A phenylalanine on a loop, with a histidine and further aromatic side chains nearby and acidic residues around them, marks the binding site on a bacterial DUF2442 domain-containing protein. The binder is an antibody Fv, with its heavy chain (HC) and light chain (LC) each numbered sequentially.

Target: MNPRVKTVVAKDDHTLELQFESGEVGIYDFNPHLEFGIFQELKDLDYFRQARVENGTVAWPNEQDVCPDTLYEGSLKLANRDQS

Starting binder: VH: QVQLVQSGAEVKKPGASVKVSCKASGYTETKVNFGWFRQAPGQGLEWIGDIYAPVGYTNYNEIFKGKATMTADTSTNTAYMELSSLRSEDTAVYYCSRDSNDYPHAYWGQGTLVTVSS VL: DIQMTQRPDSLSASVGDRVTMSCKSSQSLFDLLFGLNFLTWYQQKPGQPPKLLIYWASTRASGVPDRFSGSGSGTDFTFTISSLQPEDIATYYCQNEYGKQKTFGQGTKVEIK

The predicted pose of the binder on its target:
């Protein structure tokens, strides 16, 4: 079972910065998902910033829910600073 | 029932501009795209771009950037597409579309013929 | 940009024949978040706007006859008319609906022998 989302920060480029319960931090690019049905509302950045953690995943007020396994598996995990 | 009614046919000279309108009716609560397409005589469909009217979020096909400008008026539920610097190659039928909540480009306008000739 | 290639450009078949055509994308159209392939098939008859037949690669739109179907995943998609009817004379287009660039295939023209 993949780690669940602990915190979310919505960014102005339609990405989500996610901290998982495992301690991992990932960036999830939401741009590919803005054209599907009710998810078109997320094009509005003021609305996109209303992302919240709900039941270990990310949700928005008007019932845009996402699969938590997809958020984990699809996130680009942030590089270790020691590799700079 | 959702209906899309486009403005009438236009005849233009090279170098002019044209603005096509697309009024959606029977659909008031859905926050979804209008799309714009063209089809030159005897040719296939080309996607021009989409506009999400509530905030003016646009996606343009790269080949139409600088050529087409999409706008929308949410109060009248009307989308607009303006083509600039018309050339004979821009002669085509121009279509608008509207998404449904379930799938993209569910509804289509009747088309607007734009003819560019000297 | 995602390029869409349809094959064949045209075909001719008899009433009652099974007709297939392909659509290939240069990149996967599978969306991990939704678990769907964002590929749409349209029918366009002469002098008419396009009509959506299939969305998400395989789901028929409301009111579309059962003889029309779509299949495939990722980059390779197939559209099938199980028993060609006279009213199915049209050009059929696939379209990429994934992401910000929504490109069309060049079309497959279907005619009756």
């Amino acid at each position: 079972m993949n780690p669940r989302v602990k915190t979310v920060v919505a960014k102005d480029d339609h990405t989500l910065e996610l901290q998982f319960e495992s301690g991992e931090v990932g960036i999830y690019d939401f741009n590919p998902h803005l054209e599907f049905g009710i998810f078109q509302e997320l094009k509005d950045l003021d609305y996109f910033r209303q992302a919240r953690v709900e039941n270990g995943t990310v949700a928005w007020p008007n019932e845009q829910d996402v699969c938590p396994d997809t958020l984990y598996e699809g996130s680009l995990k942030l590089a270790n600073r020691d590799q700079s | 029932q959702v209906q899309l009614v486009q403005s009438g046919a236009e005849v233009k000279k090279p170098g002019a501009s044209v603005k096509v309108s697309c009024k959606a009716s029977g659909y008031t609560e859905t926050k979804v795209n209008f799309g714009w397409f063209r089809q030159a005589p005897g040719q296939g469909l080309e996607w021009i771009g989409d506009i999400y009217a509530p905030v003016g979020y646009t996606n343009y096909n790269e080949i139409f950037k600088g050529k087409a400008t999409m706008t929308a008026d949410t109060s009248t539920n009307t989308a607009y597409m303006e083509l600039s610097s018309l050339r004979s190659e821009d002669t085509a039928v121009y279509y608008c579309s509207r998404d449904s909540n379930d799938y993209p480009h569910a509804y289509w306008g009747q088309g607007t013929l734009v003819t560019v000739s000297s | 940009d995602i390029q869409m290639t349809q094959r064949p450009d045209s075909l001719s078949a008899s009433v009652g024949d099974r007709v297939t055509m392909s659509c290939k994308s240069s990149q996967s159209l599978f969306d991990l978040l939704f678990g769907l392939n964002f590929l749409t098939w349209y029918q366009q008859k002469p002098g008419q706007p396009p009509k959506l037949l299939i969305y998400w690669a395989s789901t028929r739109a409301s009111g579309v006859p059962d003889r029309f179907s779509g299949s495939g995943s990722g980059t390779d998609f197939t559209f099938t008319i199980s028993s060609l009817q006279p009213e199915d004379i049209a050009t059929y287009y696939c379209q990429n609906e994934y992401g910000k660039q929504k490109t069309f295939g060049q079309g497959t023209k279907v005619e009756i022998k």

Nothing here is measured in a laboratory: structures and outcomes alike are computed predictions. Each variant is built from, and compared with, the incumbent, the best design so far.

## Variant 1: LC position 56

The binder is altered by mutating LC tryptophan 56 to aspartate, and its predicted grip is greatly loosened. In the incumbent, this CDR-L2 tryptophan lies against target Phe36. The variant has no reliable pose, but a small, charged carboxylate is presumably a poor substitute for a broad ring beside phenylalanine.

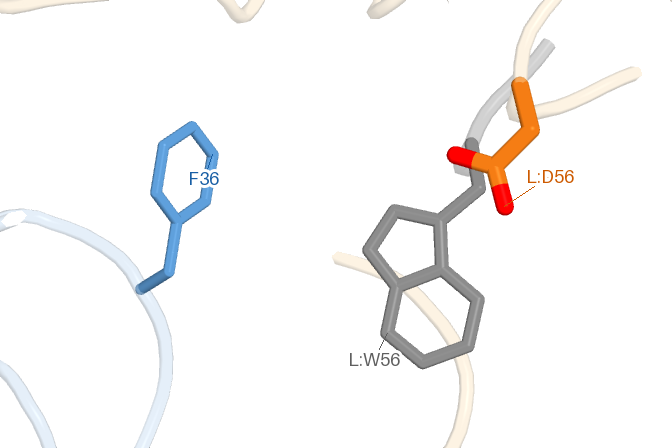
LC tryptophan 56 to aspartate beside target Phe36, with the old side chain gray, the new one orange and the target blue. These views use one predicted model apiece and draw its polar contacts as dashes; the text counts only contacts that most of the models share.

## Variant 2: HC position 33

The sequence containing HC asparagine 33 to aspartate is predicted to bind far more loosely. The CDR-H1 asparagine hydrogen-bonds to target Glu35 and Lys43 and makes a backbone hydrogen bond with Gln40. The variant cannot be placed with confidence. Aspartate keeps the shape but loses the amide donor, and may repel Glu35.

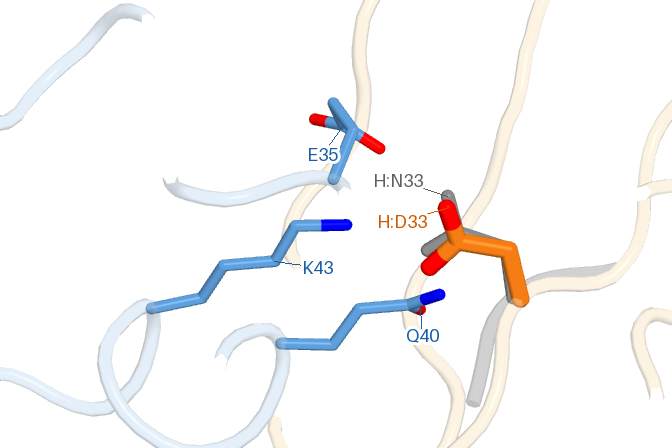
HC asparagine 33 to aspartate, overlaid on the earlier pose near target Glu35, Gln40 and Lys43.

## Variant 3: HC positions 33 and 57, LC position 33

Mutating HC asparagine 33 to alanine, HC tyrosine 57 to methionine and LC leucine 33 to lysine probably leaves the binder holding much less tightly. Alanine cannot make the asparagine's side-chain hydrogen bonds, and methionine lacks the ring that meets target His14, Leu34 and Lys43. Lysine brings charge where leucine nestles among target Phe30, His33, Val66 and Thr70. No dependable pose emerges, and the blame cannot be divided.

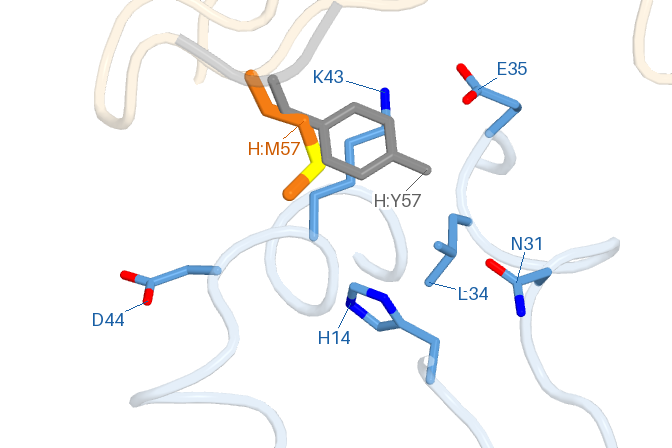
HC tyrosine 57 to methionine, overlaid on the earlier pose near target His14, Leu34 and Lys43.

## Variant 4: LC position 34

In the LC phenylalanine 34 to arginine variant, the predicted hold is much weaker. This CDR-L1 phenylalanine joins target His33, Phe36 and Phe39 in an aromatic cluster. Arginine can stack on rings, but burying its charge is costly, which may explain why the model finds no convincing complex.

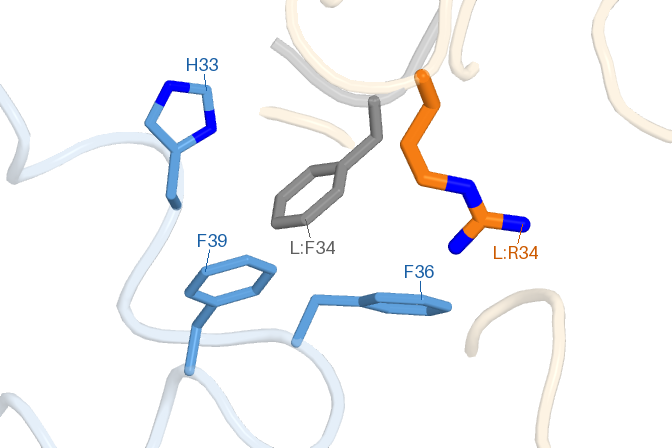
LC phenylalanine 34 to arginine beside target His33, Phe36 and Phe39.

## Variant 5: HC position 100, LC positions 34 and 100

If you mutate HC serine 100 to aspartate, LC phenylalanine 34 to aspartate and LC lysine 100 to alanine, predicted binding drops sharply. The serine has no consistent target contact, while the lysine rests against target Asn31. The pose becomes uncertain. Losing the phenylalanine ring is a plausible cause, although all three mutations also make the binder more negative against an acidic site.

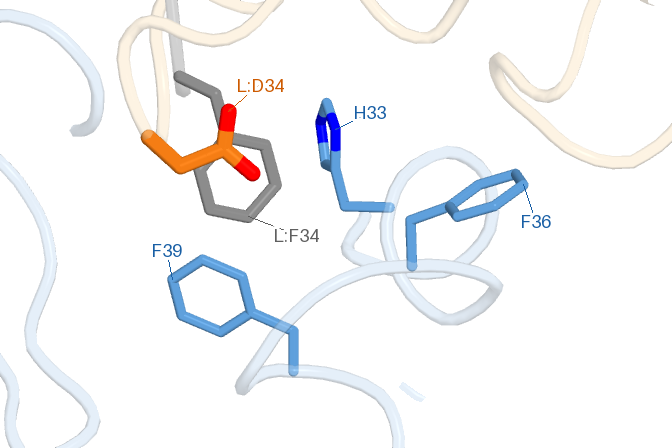
LC phenylalanine 34 to aspartate beside target His33, Phe36 and Phe39.

## Variant 6: LC position 33

The binder is altered by LC leucine 33 to glutamine, and its modelled grip is loosened. Glutamine still touches target His33 and Val66 and adds hydrogen bonds to the backbone of Asp65 and Cys67, but gives up leucine's packing with Phe30 and Thr70. HC Asp99 also comes close to the like-charged target Glu35. New hydrogen bonds apparently do not repay the lost nonpolar fit, since an amide must shed water to form them.

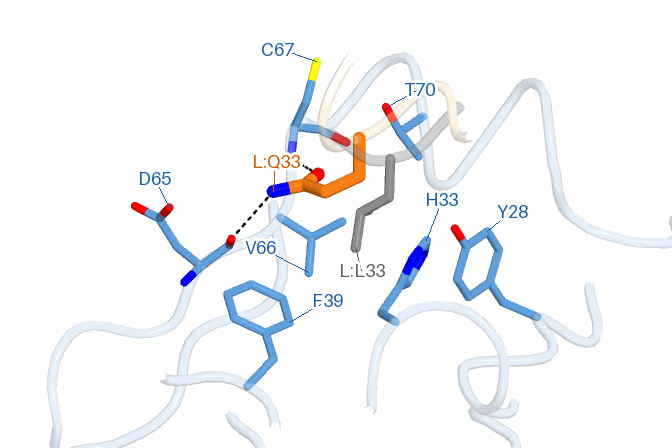
LC leucine 33 to glutamine among target His33, Asp65, Val66, Cys67 and Thr70.

## Variant 7: HC position 105, LC positions 34 and 36

The sequence containing HC histidine 105 to phenylalanine, LC phenylalanine 34 to methionine and LC leucine 36 to asparagine is expected to bind far more loosely. The histidine makes no lasting target contact, whereas both LC residues lean on target Phe36. A flexible chain and a polar amide may cover that ring poorly, but without a trustworthy pose or separate tests this remains an inference.

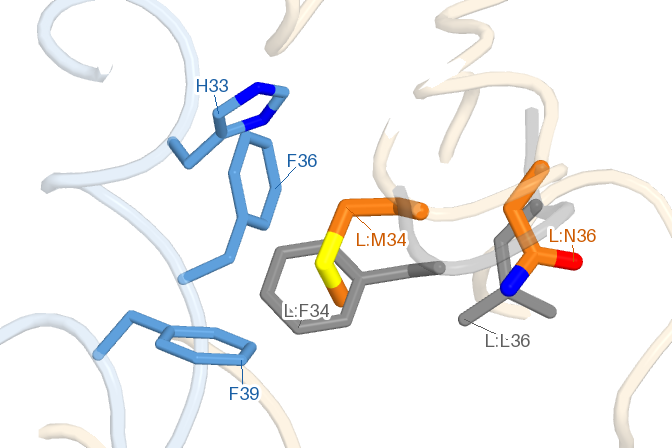
LC phenylalanine 34 to methionine and leucine 36 to asparagine near target His33, Phe36 and Phe39.

## Variant 8: HC position 50, LC positions 33 and 36

Mutating HC aspartate 50 to asparagine, LC leucine 33 to isoleucine and LC leucine 36 to proline probably leaves the binder attached much less tightly. The pose is unresolved. Neutralizing the aspartate should ease repulsion from nearby target Glu35, but isoleucine branches closer to the backbone than leucine, and proline could distort CDR-L1 beside target Phe36. Any benefit from one mutation is hidden in the combined result.

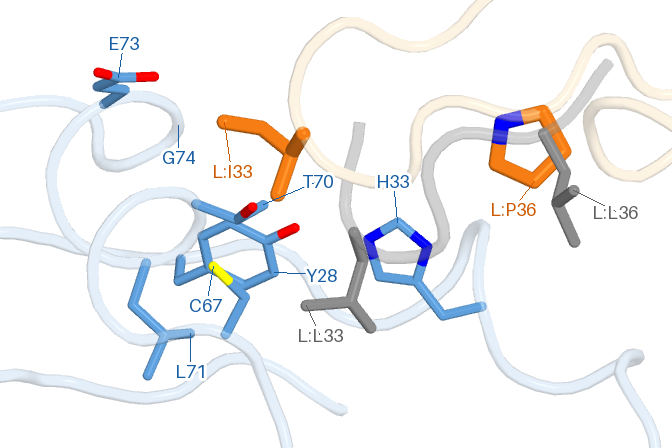
LC leucine 33 to isoleucine and leucine 36 to proline, overlaid on the earlier pose near target His33, Thr70 and Leu71.

## Variant 9: LC positions 33, 36 and 38

In the variant with LC leucine 33 to arginine, leucine 36 to glutamate and phenylalanine 38 to isoleucine, the computed hold is far weaker. The incumbent's LC Leu36 and Phe38 both contact target Phe36, while LC Leu33 lies between target Phe30 and Val66. Two charges and the loss of a ring probably spoil this greasy surface, though no credible pose shows how.

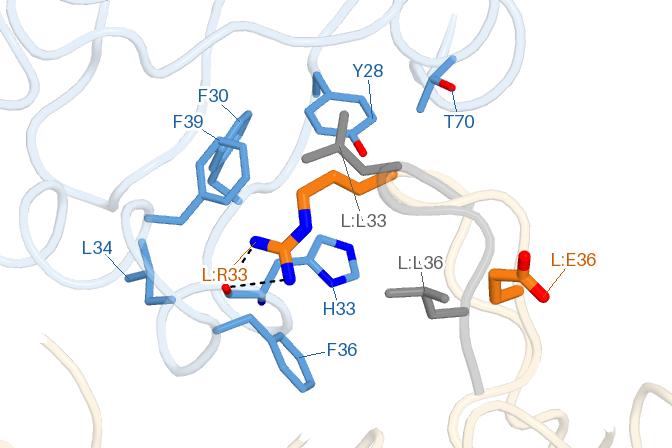
LC leucine 33 to arginine and leucine 36 to glutamate near target Phe30, His33, Phe36 and Phe39.

## Variant 10: LC positions 32, 34 and 38

If you mutate LC leucine 32 to serine, phenylalanine 34 to threonine and phenylalanine 38 to methionine, predicted binding falls steeply. The leucine's link to target Thr70 is a backbone hydrogen bond, which serine could in principle keep. Removing two rings from around target Phe36 seems the likelier cause, but the mutations are not separated and the pose is unreliable.

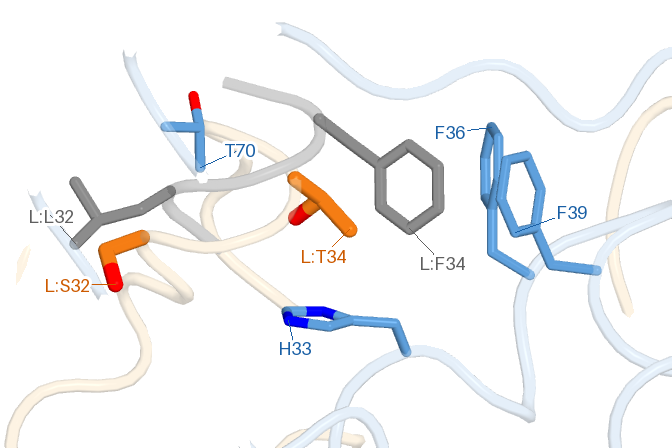
LC phenylalanine 34 to threonine and leucine 32 to serine, overlaid on the earlier pose near target His33, Phe36, Phe39 and Thr70.

## Variant 11: HC positions 57 and 99, LC position 33

The binder is altered by HC tyrosine 57 to arginine, HC aspartate 99 to asparagine and LC leucine 33 to tryptophan, and its predicted grip is greatly loosened. Arginine puts positive charge where tyrosine meets target Lys43, asparagine changes a hydrogen-bond partner of target Gln40, and tryptophan may overfill the leucine's niche. Any could contribute, and the model settles on no clear arrangement.

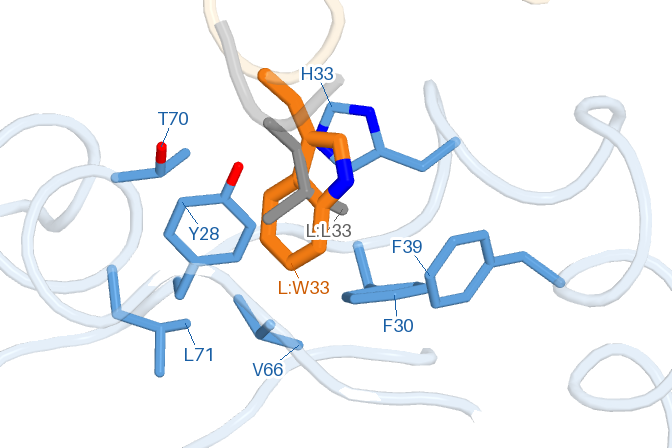
LC leucine 33 to tryptophan among target Phe30, His33, Val66 and Thr70.

## Variant 12: LC position 31

The sequence containing LC aspartate 31 to serine is predicted to bind much more loosely. The CDR-L1 aspartate hydrogen-bonds to target His33. Serine is also polar but may be too short to reach, an explanation that the variant's uncertain pose cannot confirm.

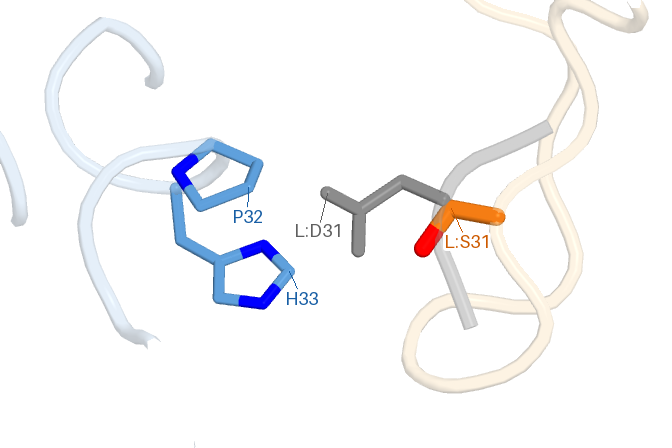
LC aspartate 31 to serine, overlaid on the earlier pose beside target Pro32 and His33.

## Variant 13: HC position 52, LC positions 31 and 102

Mutating HC tyrosine 52 to valine, LC aspartate 31 to asparagine and LC lysine 102 to arginine probably leaves the binder holding more tightly. The pose shifts. Valine has no regular contact where tyrosine met target Gln40 and Lys43. Asparagine keeps the hydrogen bond to target His33 and also touches Phe36, suggesting that reach matters more than charge here. Arginine hydrogen-bonds to the backbone of target Glu35, replacing lysine's salt bridge with that residue.

Elsewhere, HC Asn33 loses its hydrogen bonds, while HC Asp50 gains one to target Gln40. HC Lys31 now rests against target Ile38, and LC Leu32 against target Thr70. No single mutation can yet be credited, and all three pass into the new incumbent.

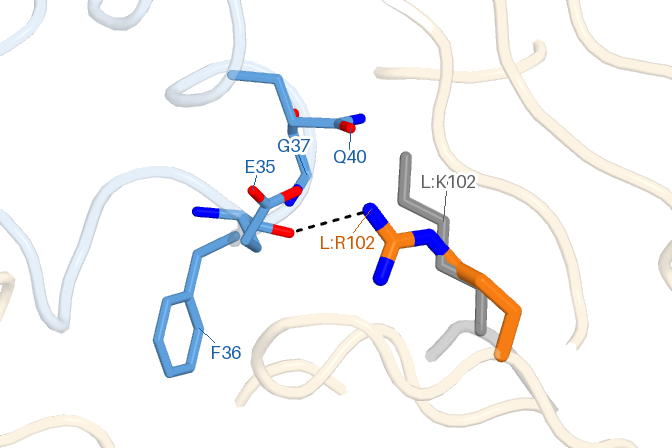
LC lysine 102 to arginine near target Glu35, Phe36, Gly37 and Gln40, with the old binder overlaid on the new pose.

## Variant 14: LC position 102

In the LC arginine 102 to lysine variant, the predicted hold is weaker. Both CDR-L3 side chains hydrogen-bond to the backbone of target Glu35, and HC Asn59 even gains a bond to that residue, so the contacts do not explain the decline. Arginine's broader guanidinium group may simply fit better. This reversion isolates a contribution from arginine in the current background, and arginine stays.

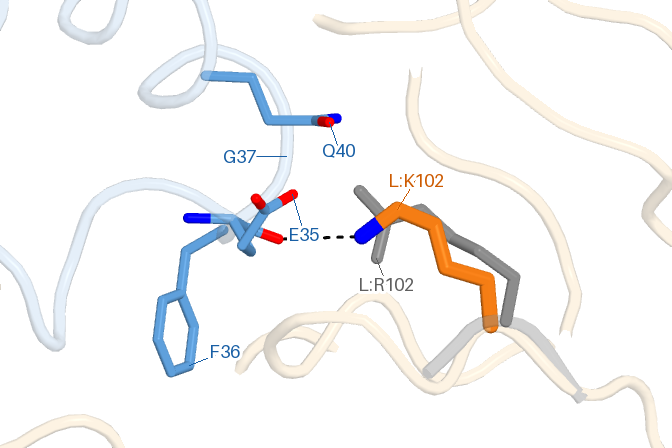
LC arginine 102 to lysine near target Glu35, Phe36, Gly37 and Gln40.

## Variant 15: HC position 102

If you mutate HC aspartate 102 to tyrosine, predicted binding goes up. In the incumbent, this CDR-H3 aspartate sits close to target Glu63, negative against negative. Tyrosine removes that charge and lies against target Asn62 and Glu63. Relief of repulsion and added packing may both help, and this variant becomes the incumbent.

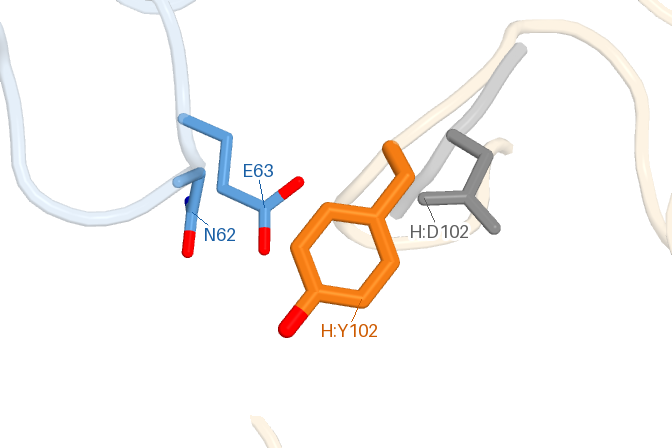
HC aspartate 102 to tyrosine beside target Asn62 and Glu63.

## Variant 16: LC position 34

The binder is altered by LC phenylalanine 34 to isoleucine, and its predicted grip is greatly loosened. The phenylalanine now contacts target Phe30, His33, Phe36, Phe39 and Val66, but isoleucine reaches only Phe36 and Phe39. Although LC Trp56 picks up target Ile38, HC Asp99 loses it, LC Leu36 leaves target Phe39, and HC Asp50 loses its bond to target Gln40. Hydrophobicity alone appears insufficient: every replacement tried here lacks the aromatic ring, and every such variant fares badly.

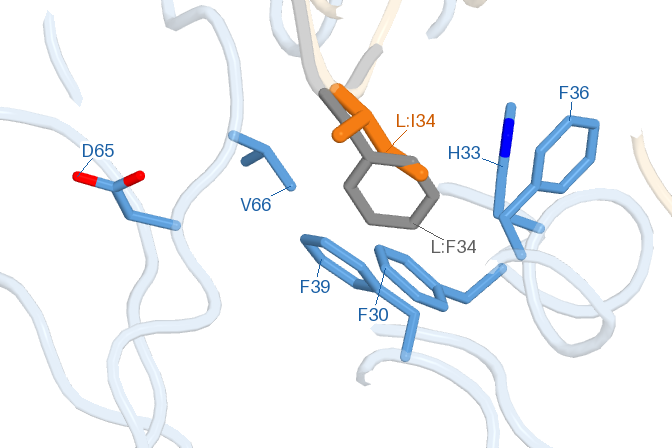
LC phenylalanine 34 to isoleucine among target Phe30, His33, Phe36, Phe39 and Val66.

## What the target favors

The best design is variant 15, carrying HC tyrosine 52 to valine, HC aspartate 102 to tyrosine, LC aspartate 31 to asparagine and LC lysine 102 to arginine. It is predicted to bind far better than the starting antibody, with moderate confidence in the modelled interface.

Final binder: VH: QVQLVQSGAEVKKPGASVKVSCKASGYTETKVNFGWFRQAPGQGLEWIGDIVAPVGYTNYNEIFKGKATMTADTSTNTAYMELSSLRSEDTAVYYCSRDSNYYPHAYWGQGTLVTVSS VL: DIQMTQRPDSLSASVGDRVTMSCKSSQSLFNLLFGLNFLTWYQQKPGQPPKLLIYWASTRASGVPDRFSGSGSGTDFTFTISSLQPEDIATYYCQNEYGKQRTFGQGTKVEIK

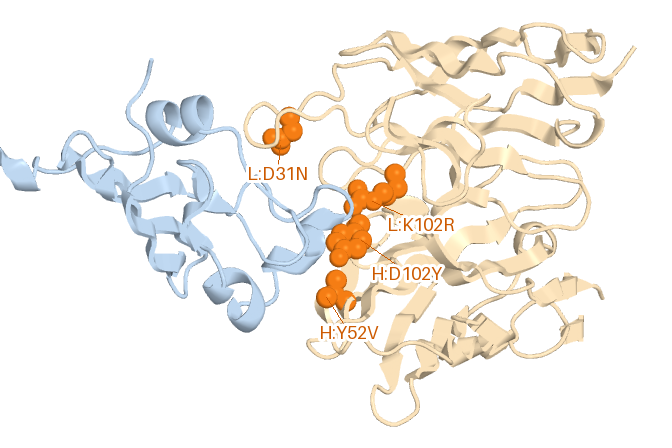
The final complex, with the target pale blue, the binder pale orange and side chains that differ from the start as orange spheres.

The predictions favor a nonpolar core supplied mainly by CDR-L1. LC position 34 calls for phenylalanine within the target's aromatic cluster, and LC position 33 prefers leucine to glutamine among target Tyr28, Phe30, Val66, Thr70 and Leu71. LC Leu36, Phe38, Trp56 and Tyr98 complete the cover over target Phe36 and Phe39, though of these only the tryptophan is tested alone.

Around that core, the predictions favor asparagine or aspartate at LC position 31 to reach target His33, arginine over lysine at LC position 102 beside target Glu35, and tyrosine over aspartate at HC position 102 beside target Asn62 and Glu63. They argue against charging the nonpolar core, removing its rings, trading its packing for hydrogen bonds, or placing a carboxylate against target Glu63.